A minibinder against an Archaeoglobus fulgidus dinitrogenase iron-molybdenum cofactor biosynthesis domain-containing protein

The binder covered a surface made largely of loops and adjoining helix residues, with a histidine, several glycines and many lysines and arginines. This surface belonged to the dinitrogenase iron-molybdenum cofactor biosynthesis domain-containing protein of Archaeoglobus fulgidus. All structures and binding changes described here were computational predictions, not experimental observations.

Target sequence: MRVAMPILDQKDGLRVAPHFGKARRFYILDLESGKSSVVEIPEAEKGRGRMIAEILREKGVSVVVCRNIGEGALERLKEAGIEVRKTDKSNPDDAVEDLRV

Starting binder, 92 residues: SELERLLEEFAEEYEDEEFIELVRRLIERLGIRSLREAREVVEIVDEFYLYLDDVDDPAEAMRRVFEAVERVRSIEEAREAVRELYRELRRQ

Co-folded model of the target and the binder:
Amino acid sequence: MRVAMPILDQKDGLRVAPHFGKARRFYILDLESGKSSVVEIPEAEKGRGRMIAEILREKGVSVVVCRNIGEGALERLKEAGIEVRKTDKSNPDDAVEDLRV
Amino acid sequence: SELERLLEEFAEEYEDEEFIELVRRLIERLGIRSLREAREVVEIVDEFYLYLDDVDDPAEAMRRVFEAVERVRSIEEAREAVRELYRELRRQ
Repeated sequence: MRVAMPILDQKDGLRVAPHFGKARRFYILDLESGKSSVVEIPEAEKGRGRMIAEILREKGVSVVVCRNIGEGALERLKEAGIEVRKTDKSNPDDAVEDLRV
Repeated sequence: SELERLLEEFAEEYEDEEFIELVRRLIERLGIRSLREAREVVEIVDEFYLYLDDVDDPAEAMRRVFEAVERVRSIEEAREAVRELYRELRRQ
């Protein structure tokens, strides 16, 4: 299972971004292997939400964990077969732990 | 001041220059000095940011909201301006 989170890249490490649609990077974690990567989202003039969903689908993402997400992005992720889980945690490891239940 | 401390907290949390600039413009334009009203402004901008996920052209939405906040005269007018802009720009 691969999990994606929108992130801010800070000196002290990665933080889950407050808003999904403005995120320029996604952290992808494979829960089975423990391997991770960061994917940059290209700038888009229009259709950014669809582009994000397609990029994450192509990367094999099945779950997005995020803090805040609008209806349009939520809908496009669901259309791509990607489940959305909300978190109030800004630490990516803490945000993922709820999925391991 | 407590207001300045609040704005610093949001600047660190969001790390989004446009977010903070919108908040500051509204605070300055409306003459807001209380923490309660400042939090209402943050909530309005936060609501607008959720709408960005549902518009086709977020960059245009950002330009439009910066223009709209120049005309508001109250927190309620700001709230309605954000919601009216969403109705105009949301995906059809």

At the start, the binder's third helix lay across target His19, Lys22 and the stretch from Asn68 to Ala73. Its first helix and the following loop reached target Leu8, Gln10, Arg15, Pro18, His19 and Arg67. Each design was made from, and compared with, the best one so far, called the reference. All replacements were in the binder.

Design 1. The replacement p.Pro58Asn, at the start of the fourth helix, was predicted to bind more tightly. Proline had made no steady target contact, whereas Asn58 formed a backbone-to-backbone hydrogen bond with target Glu45. Binder Asp54 and Asp56 also gained hydrogen bonds to the backbones of target Gly72 and Gly47, respectively, and binder Glu13 settled against target Pro18. Proline restricts the backbone and lacks an amide hydrogen, so its removal may have let this segment fit more closely. This became the reference.

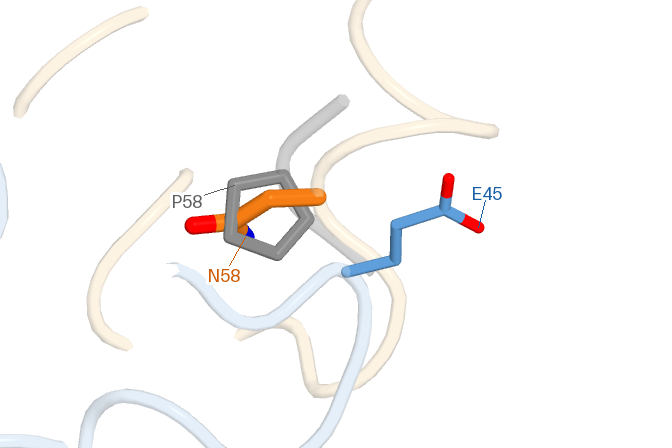
Close-up of p.Pro58Asn, with the old side chain in gray, the new one in orange and target Glu45 in blue. The close-ups each come from a single predicted structure, whose polar contacts are dashed; the text follows the consensus of the predictions, so the two can differ.

Design 2. With p.Asp53Asn, in the third helix, the binder underperformed in silico by a wide margin. Asp53 had hydrogen-bonded to the backbone of target Gly70, rested against Gly70 and Ala73, and bonded to target Arg76 through its own backbone. The variant could not be placed reliably. Asparagine is nearly the same shape but neutral, which suggested that the carboxylate mattered on this basic surface. Asp53 stayed.

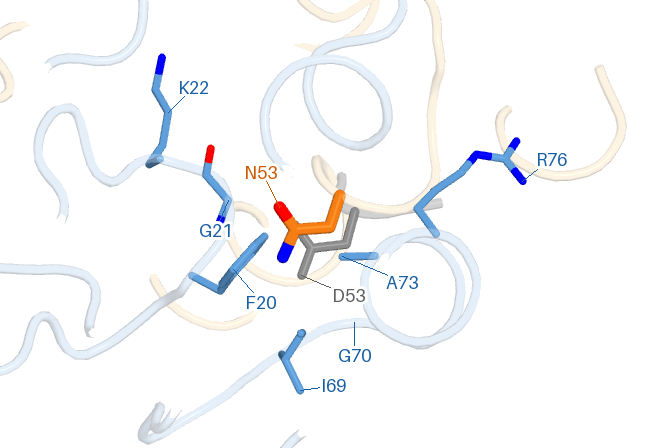
The p.Asp53Asn site, with target residues including Gly70, Ala73 and Arg76.

Design 3. The pair p.Glu13Gln/p.Asp56Gln was predicted to bind more weakly and was dropped. Glu13, in the first helix, had formed salt bridges with target Arg15 and Arg67. Asp56, in a binder loop, had paired with target Arg50 and hydrogen-bonded to Gly47. No dependable complex emerged. Losing the salt bridges was a plausible cause, but the two replacements were not tested separately.

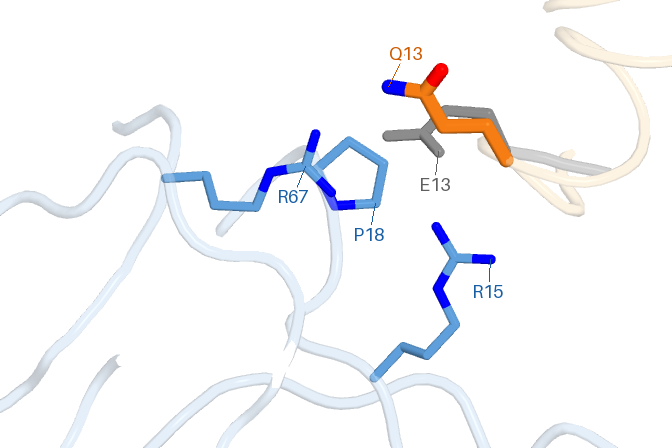
The replacement p.Glu13Gln beside target Arg15, Pro18 and Arg67.

Design 4. In the third helix, p.Leu50Val left predicted binding about the same. Leucine had packed against target His19, Asn68 and Ile69, which the shorter valine only grazed, and binder Glu13 lost its contact with target Pro18. The lighter packing apparently cost little. The reference was retained.

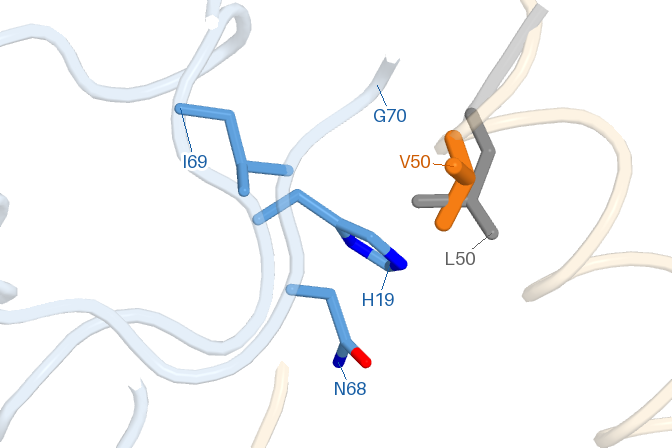
The replacement p.Leu50Val with target His19, Asn68, Ile69 and Gly70.

Design 5. The design carrying p.Glu15Trp, in the loop after the first helix, matched the reference in silico. Glutamate had touched target Leu8 and Gln10 and hydrogen-bonded to the latter. Tryptophan kept only the packing against Gln10, and binder Glu13 again lost touch with target Pro18. The large ring brought no evident benefit and was not kept.

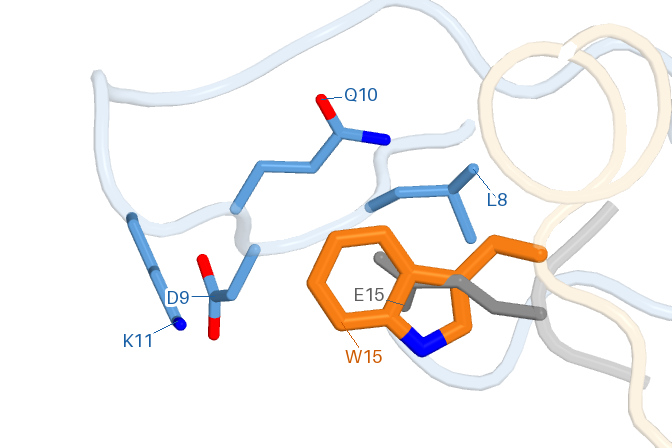
The replacement p.Glu15Trp near target Leu8, Asp9, Gln10 and Lys11.

Design 6. After p.Glu12Asn, in the first helix, computed binding was essentially unchanged. Both residues hydrogen-bonded to target Gln10 and Arg15 through the binder's backbone, which probably explained why the side chain mattered little. Glu12 remained.

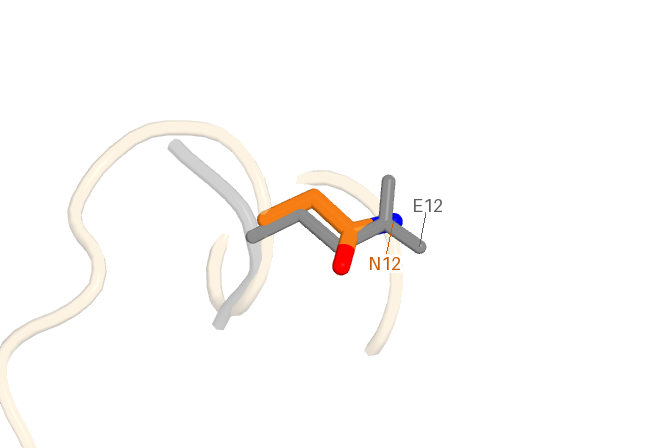
The p.Glu12Asn site, with no target residue close enough to be drawn.

Design 7. The third-helix replacement p.Tyr49Glu underperformed in silico and was discarded. The tyrosine had lain against target His19 and Lys22, and the variant had no trustworthy binding position. Although glutamate could in principle pair with a lysine, a negative charge seemed a poor substitute for the ring's broad packing surface.

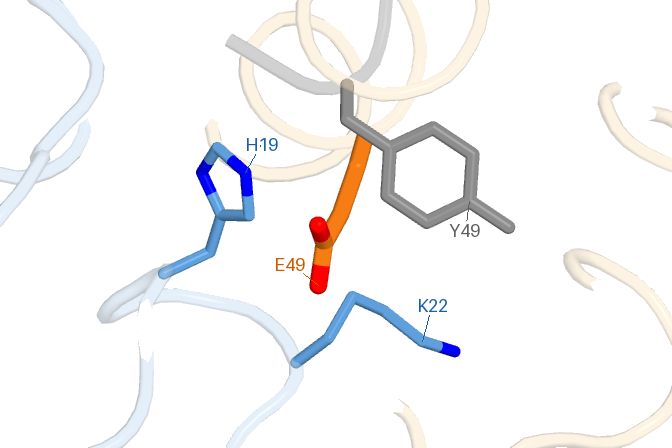
The replacement p.Tyr49Glu alongside target His19 and Lys22.

Design 8. With p.Asp53Val, the binder was predicted to bind far more weakly, and its placement was uncertain. Valine's branched, nonpolar side chain cannot reproduce the hydrogen bond to the backbone of target Gly70. Together with design 2, this pointed to a need for the carboxylate that neither an amide nor a hydrophobic group met. The reference stood.

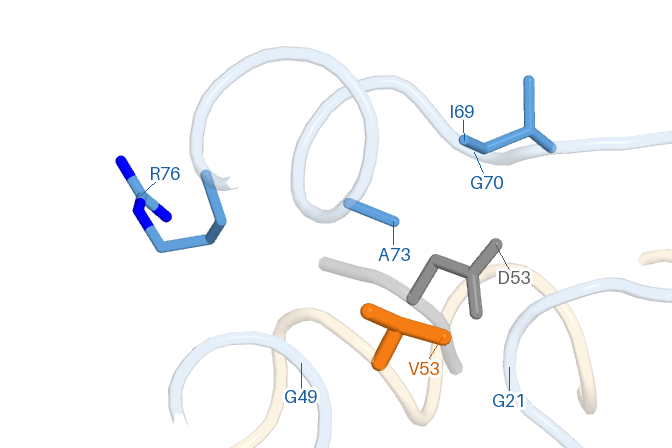
The p.Asp53Val site, with target residues including Gly21, Gly70, Ala73 and Arg76.

Design 9. At the start of the fourth helix, p.Asn58Arg underperformed the reference in silico. Asn58 had shared a backbone hydrogen bond with target Glu45, while the arginine variant gave no reliable complex. Arginine has the same backbone groups, so simply avoiding proline seemed insufficient. Its length, or its positive charge near target Lys22 and Arg48, may have interfered. Asn58 was kept.

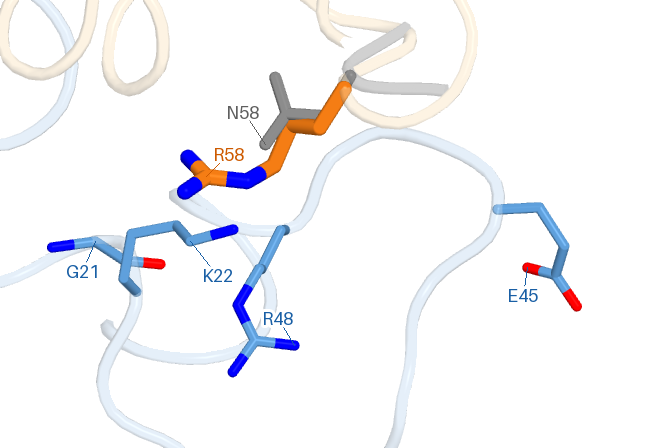
The replacement p.Asn58Arg with target Gly21, Lys22, Glu45 and Arg48.

Design 10. The p.Leu50Ala design was predicted to bind more weakly and was set aside. Leucine had contacted target His19, Asn68 and Ile69; with alanine, the interface could not be modelled confidently. Since valine had been tolerated, this position appeared to need some nonpolar bulk beyond a methyl group.

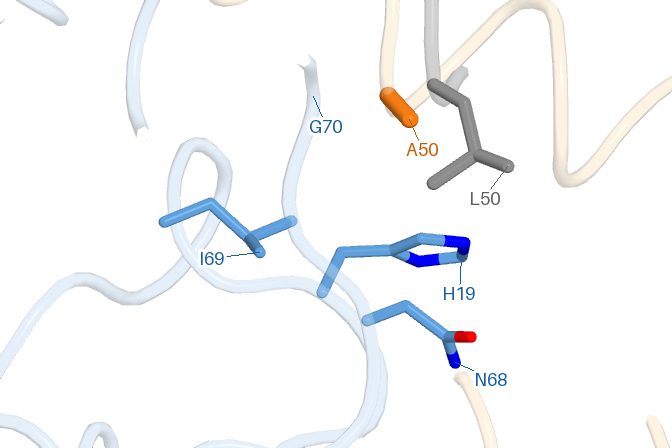
The replacement p.Leu50Ala beside target His19, Asn68, Ile69 and Gly70.

Design 11. In the binder's first loop, p.Glu15Gln outperformed the reference in silico. Glutamine kept the packing against target Leu8 and exchanged the Gln10 contacts for a hydrogen bond to the backbone of target Asp9. Unlike a carboxylate, its amide can donate to a backbone carbonyl. Tryptophan had also removed the charge, without benefit, so the new bond was the likelier explanation. This design became the reference.

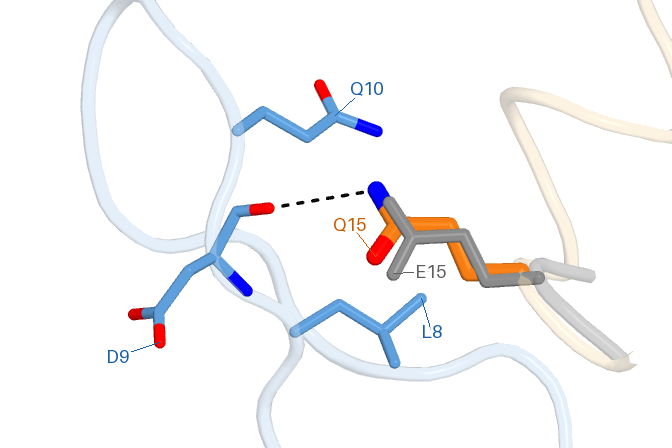
The replacement p.Glu15Gln with target Leu8, Asp9 and Gln10.

Design 12. The replacement p.Ile44Val, in the third helix, made no appreciable difference to predicted binding. Neither residue held a steady target contact. Binder Asp53 gained a hydrogen bond to the backbone of target Gly21, but no overall advantage followed, and Ile44 stayed.

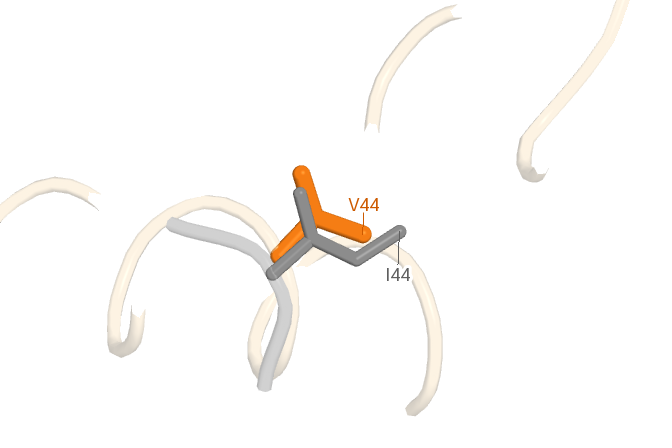
The p.Ile44Val site, with no target residue near enough to show.

Design 13. The combination p.Phe19Tyr/p.Glu43Pro/p.Val55Ile was predicted to bind more tightly. Phe19, in the second helix, had only brushed target His19, and tyrosine made no lasting contact. Binder position 43, in the third helix, and position 55, in the following loop, had no steady target contacts before or after. The contacts did not explain the gain, and no single replacement could be credited. All three entered the reference.

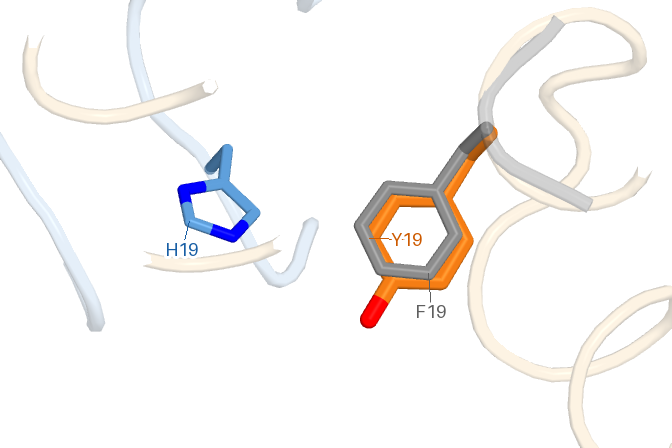
The replacement p.Phe19Tyr near target His19.

Design 14. With p.Phe10Leu/p.Ala68Val, in the first and fourth helices, the binder outperformed the reference in silico. Neither position engaged the target steadily in either form. Altered packing within the binder was a possible cause, though the interface contacts offered no explanation and the two effects were not separated. Both were carried forward.

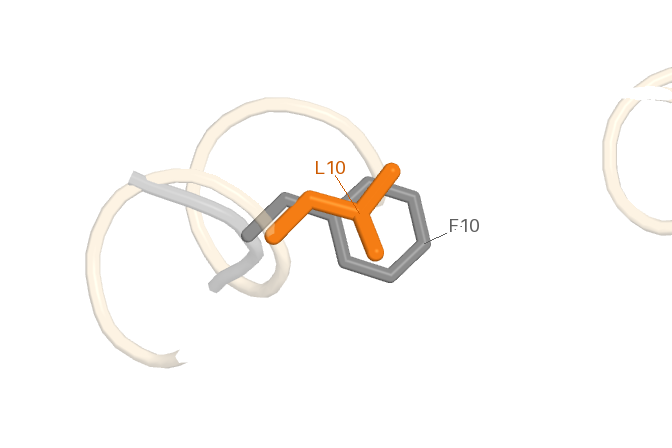
The p.Phe10Leu site, with no target residue within drawing range.

Design 15. The design p.Asp16Glu/p.Glu18Leu/p.Asp53Asn was predicted to bind far more weakly and was rejected. Binder Asp16, in the first loop, had lightly touched target Lys22, while Glu18, in the binder's second helix, had formed a salt bridge with it. Asp53 had bonded to the backbone of target Gly70. No convincing arrangement was found for the variant. Given design 2, p.Asp53Asn could have accounted for the loss by itself, leaving the other two effects unknown.

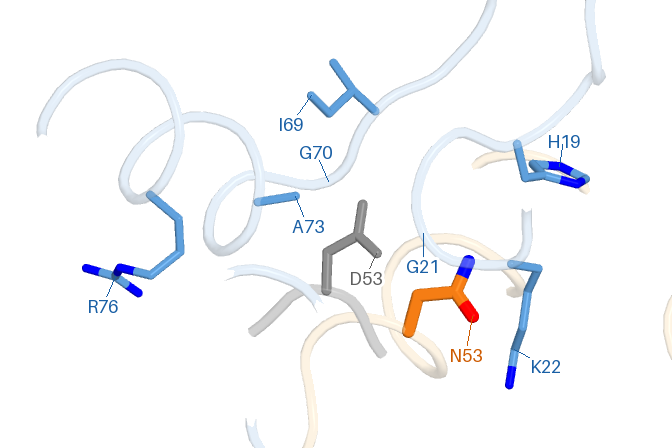
The p.Asp53Asn site, with target residues including His19, Lys22, Gly70 and Arg76.

Design 16. In the third helix, p.Val45Leu performed about as well as the reference in silico. Neither side chain had a persistent target contact, so the extra carbon apparently added nothing to the interface. It was not adopted.

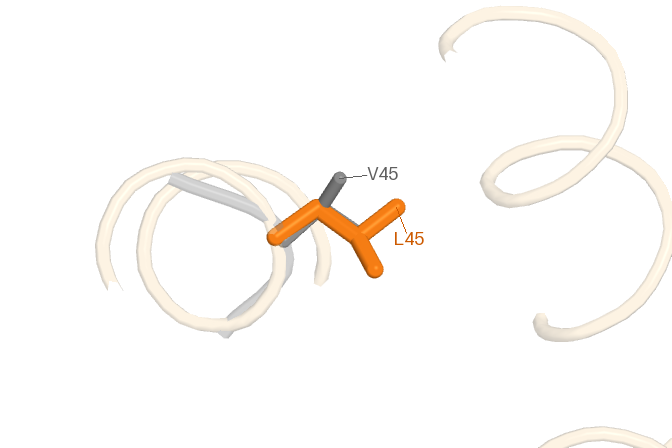
The p.Val45Leu site, with no target residue close enough to appear.

Design 17. Predicted binding stayed level with p.Leu50Val/p.Met62Ile. Leucine's packing against target His19, Asn68, Ile69 and Gly70 gave way to glancing contacts from valine. In the binder's fourth helix, Ile62 just reached target Lys22, where methionine had made no steady contact. Neither replacement was kept.

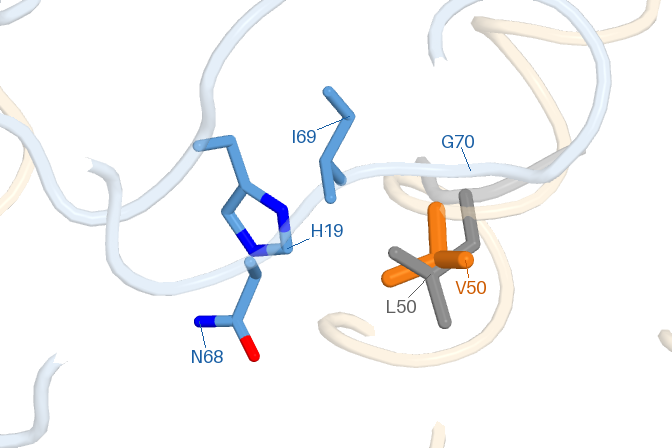
The replacement p.Leu50Val next to target His19, Asn68, Ile69 and Gly70.

Design 18. Made alone in the same reference, p.Leu50Val was predicted to bind about equally well. Valine again only skimmed the four target residues that leucine had packed against. This agreed with design 4 and suggested that p.Met62Ile had not been masking a penalty in design 17. Leu50 remained.

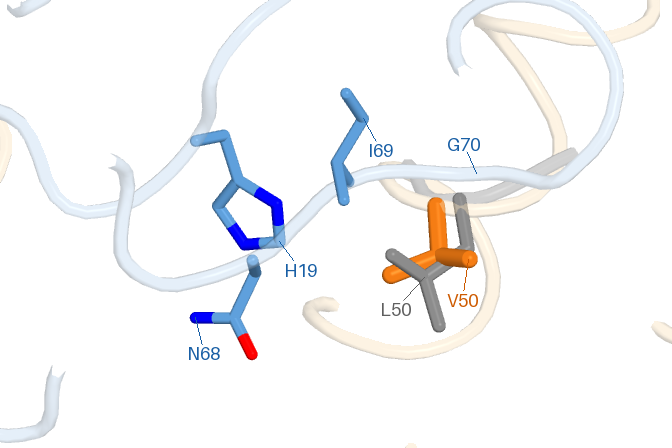
Target His19, Asn68, Ile69 and Gly70 around the binder's p.Leu50Val site.

Design 19. The third-helix pair p.Leu35Val/p.Leu50Val was on a par with the reference in silico. Position 35 had no steady target contact either way, and Val50 made the same light contacts as before. Binder Asp56 and Asn58 lost their backbone-to-backbone bonds with target Gly47 and Glu45, and binder Ala59 lost its packing against Glu45. Those contacts thus seemed dispensable in this design. The reference was unchanged.

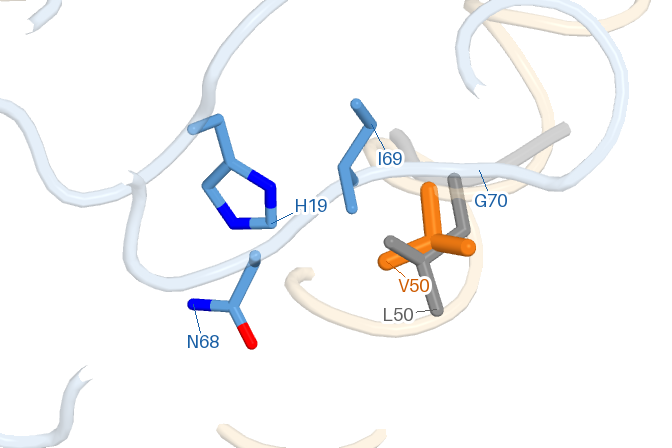
Close-up of p.Leu50Val with target His19, Asn68, Ile69 and Gly70.

Design 14 was the best overall, carrying p.Phe10Leu/p.Glu15Gln/p.Phe19Tyr/p.Glu43Pro/p.Val55Ile/p.Pro58Asn/p.Ala68Val. It was predicted to bind far more tightly than the starting binder, and its interface was modelled with confidence.

Final sequence: SELERLLEELAEEYQDEEYIELVRRLIERLGIRSLREAREVVPIVDEFYLYLDDIDDNAEAMRRVFEVVERVRSIEEAREAVRELYRELRRQ

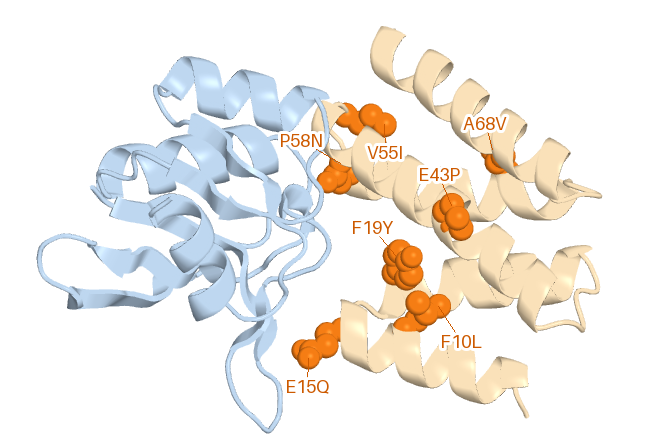
The whole final complex, with the target in pale blue, the binder in pale orange and side chains that differ from the start as orange spheres.

Against this target, the predictions favored acidic side chains around a compact packing patch. The clearest preference was for aspartate at binder position 53, against target Gly70 and Ala73. In the final model, binder Glu13, Glu18 and Asp56 paired with target Arg67, Lys22 and Arg50, respectively, although none was replaced alone. Around target His19, the predictions favored tyrosine at binder position 49 and leucine or valine at 50. Binder Tyr14 and Asp46 also contacted that histidine but were never varied.

At the edges, the predictions favored neutral amides: binder Gln15 reaching the backbone of target Asp9, and binder Asn58 beside target Glu45. Five other retained replacements helped as groups, without steady target contacts. In the binder, the predictions argued against proline or arginine at 58, glutamate at 49, alanine at 50, neutralizing 13 and 56 together and, above all, giving up the carboxylate at 53.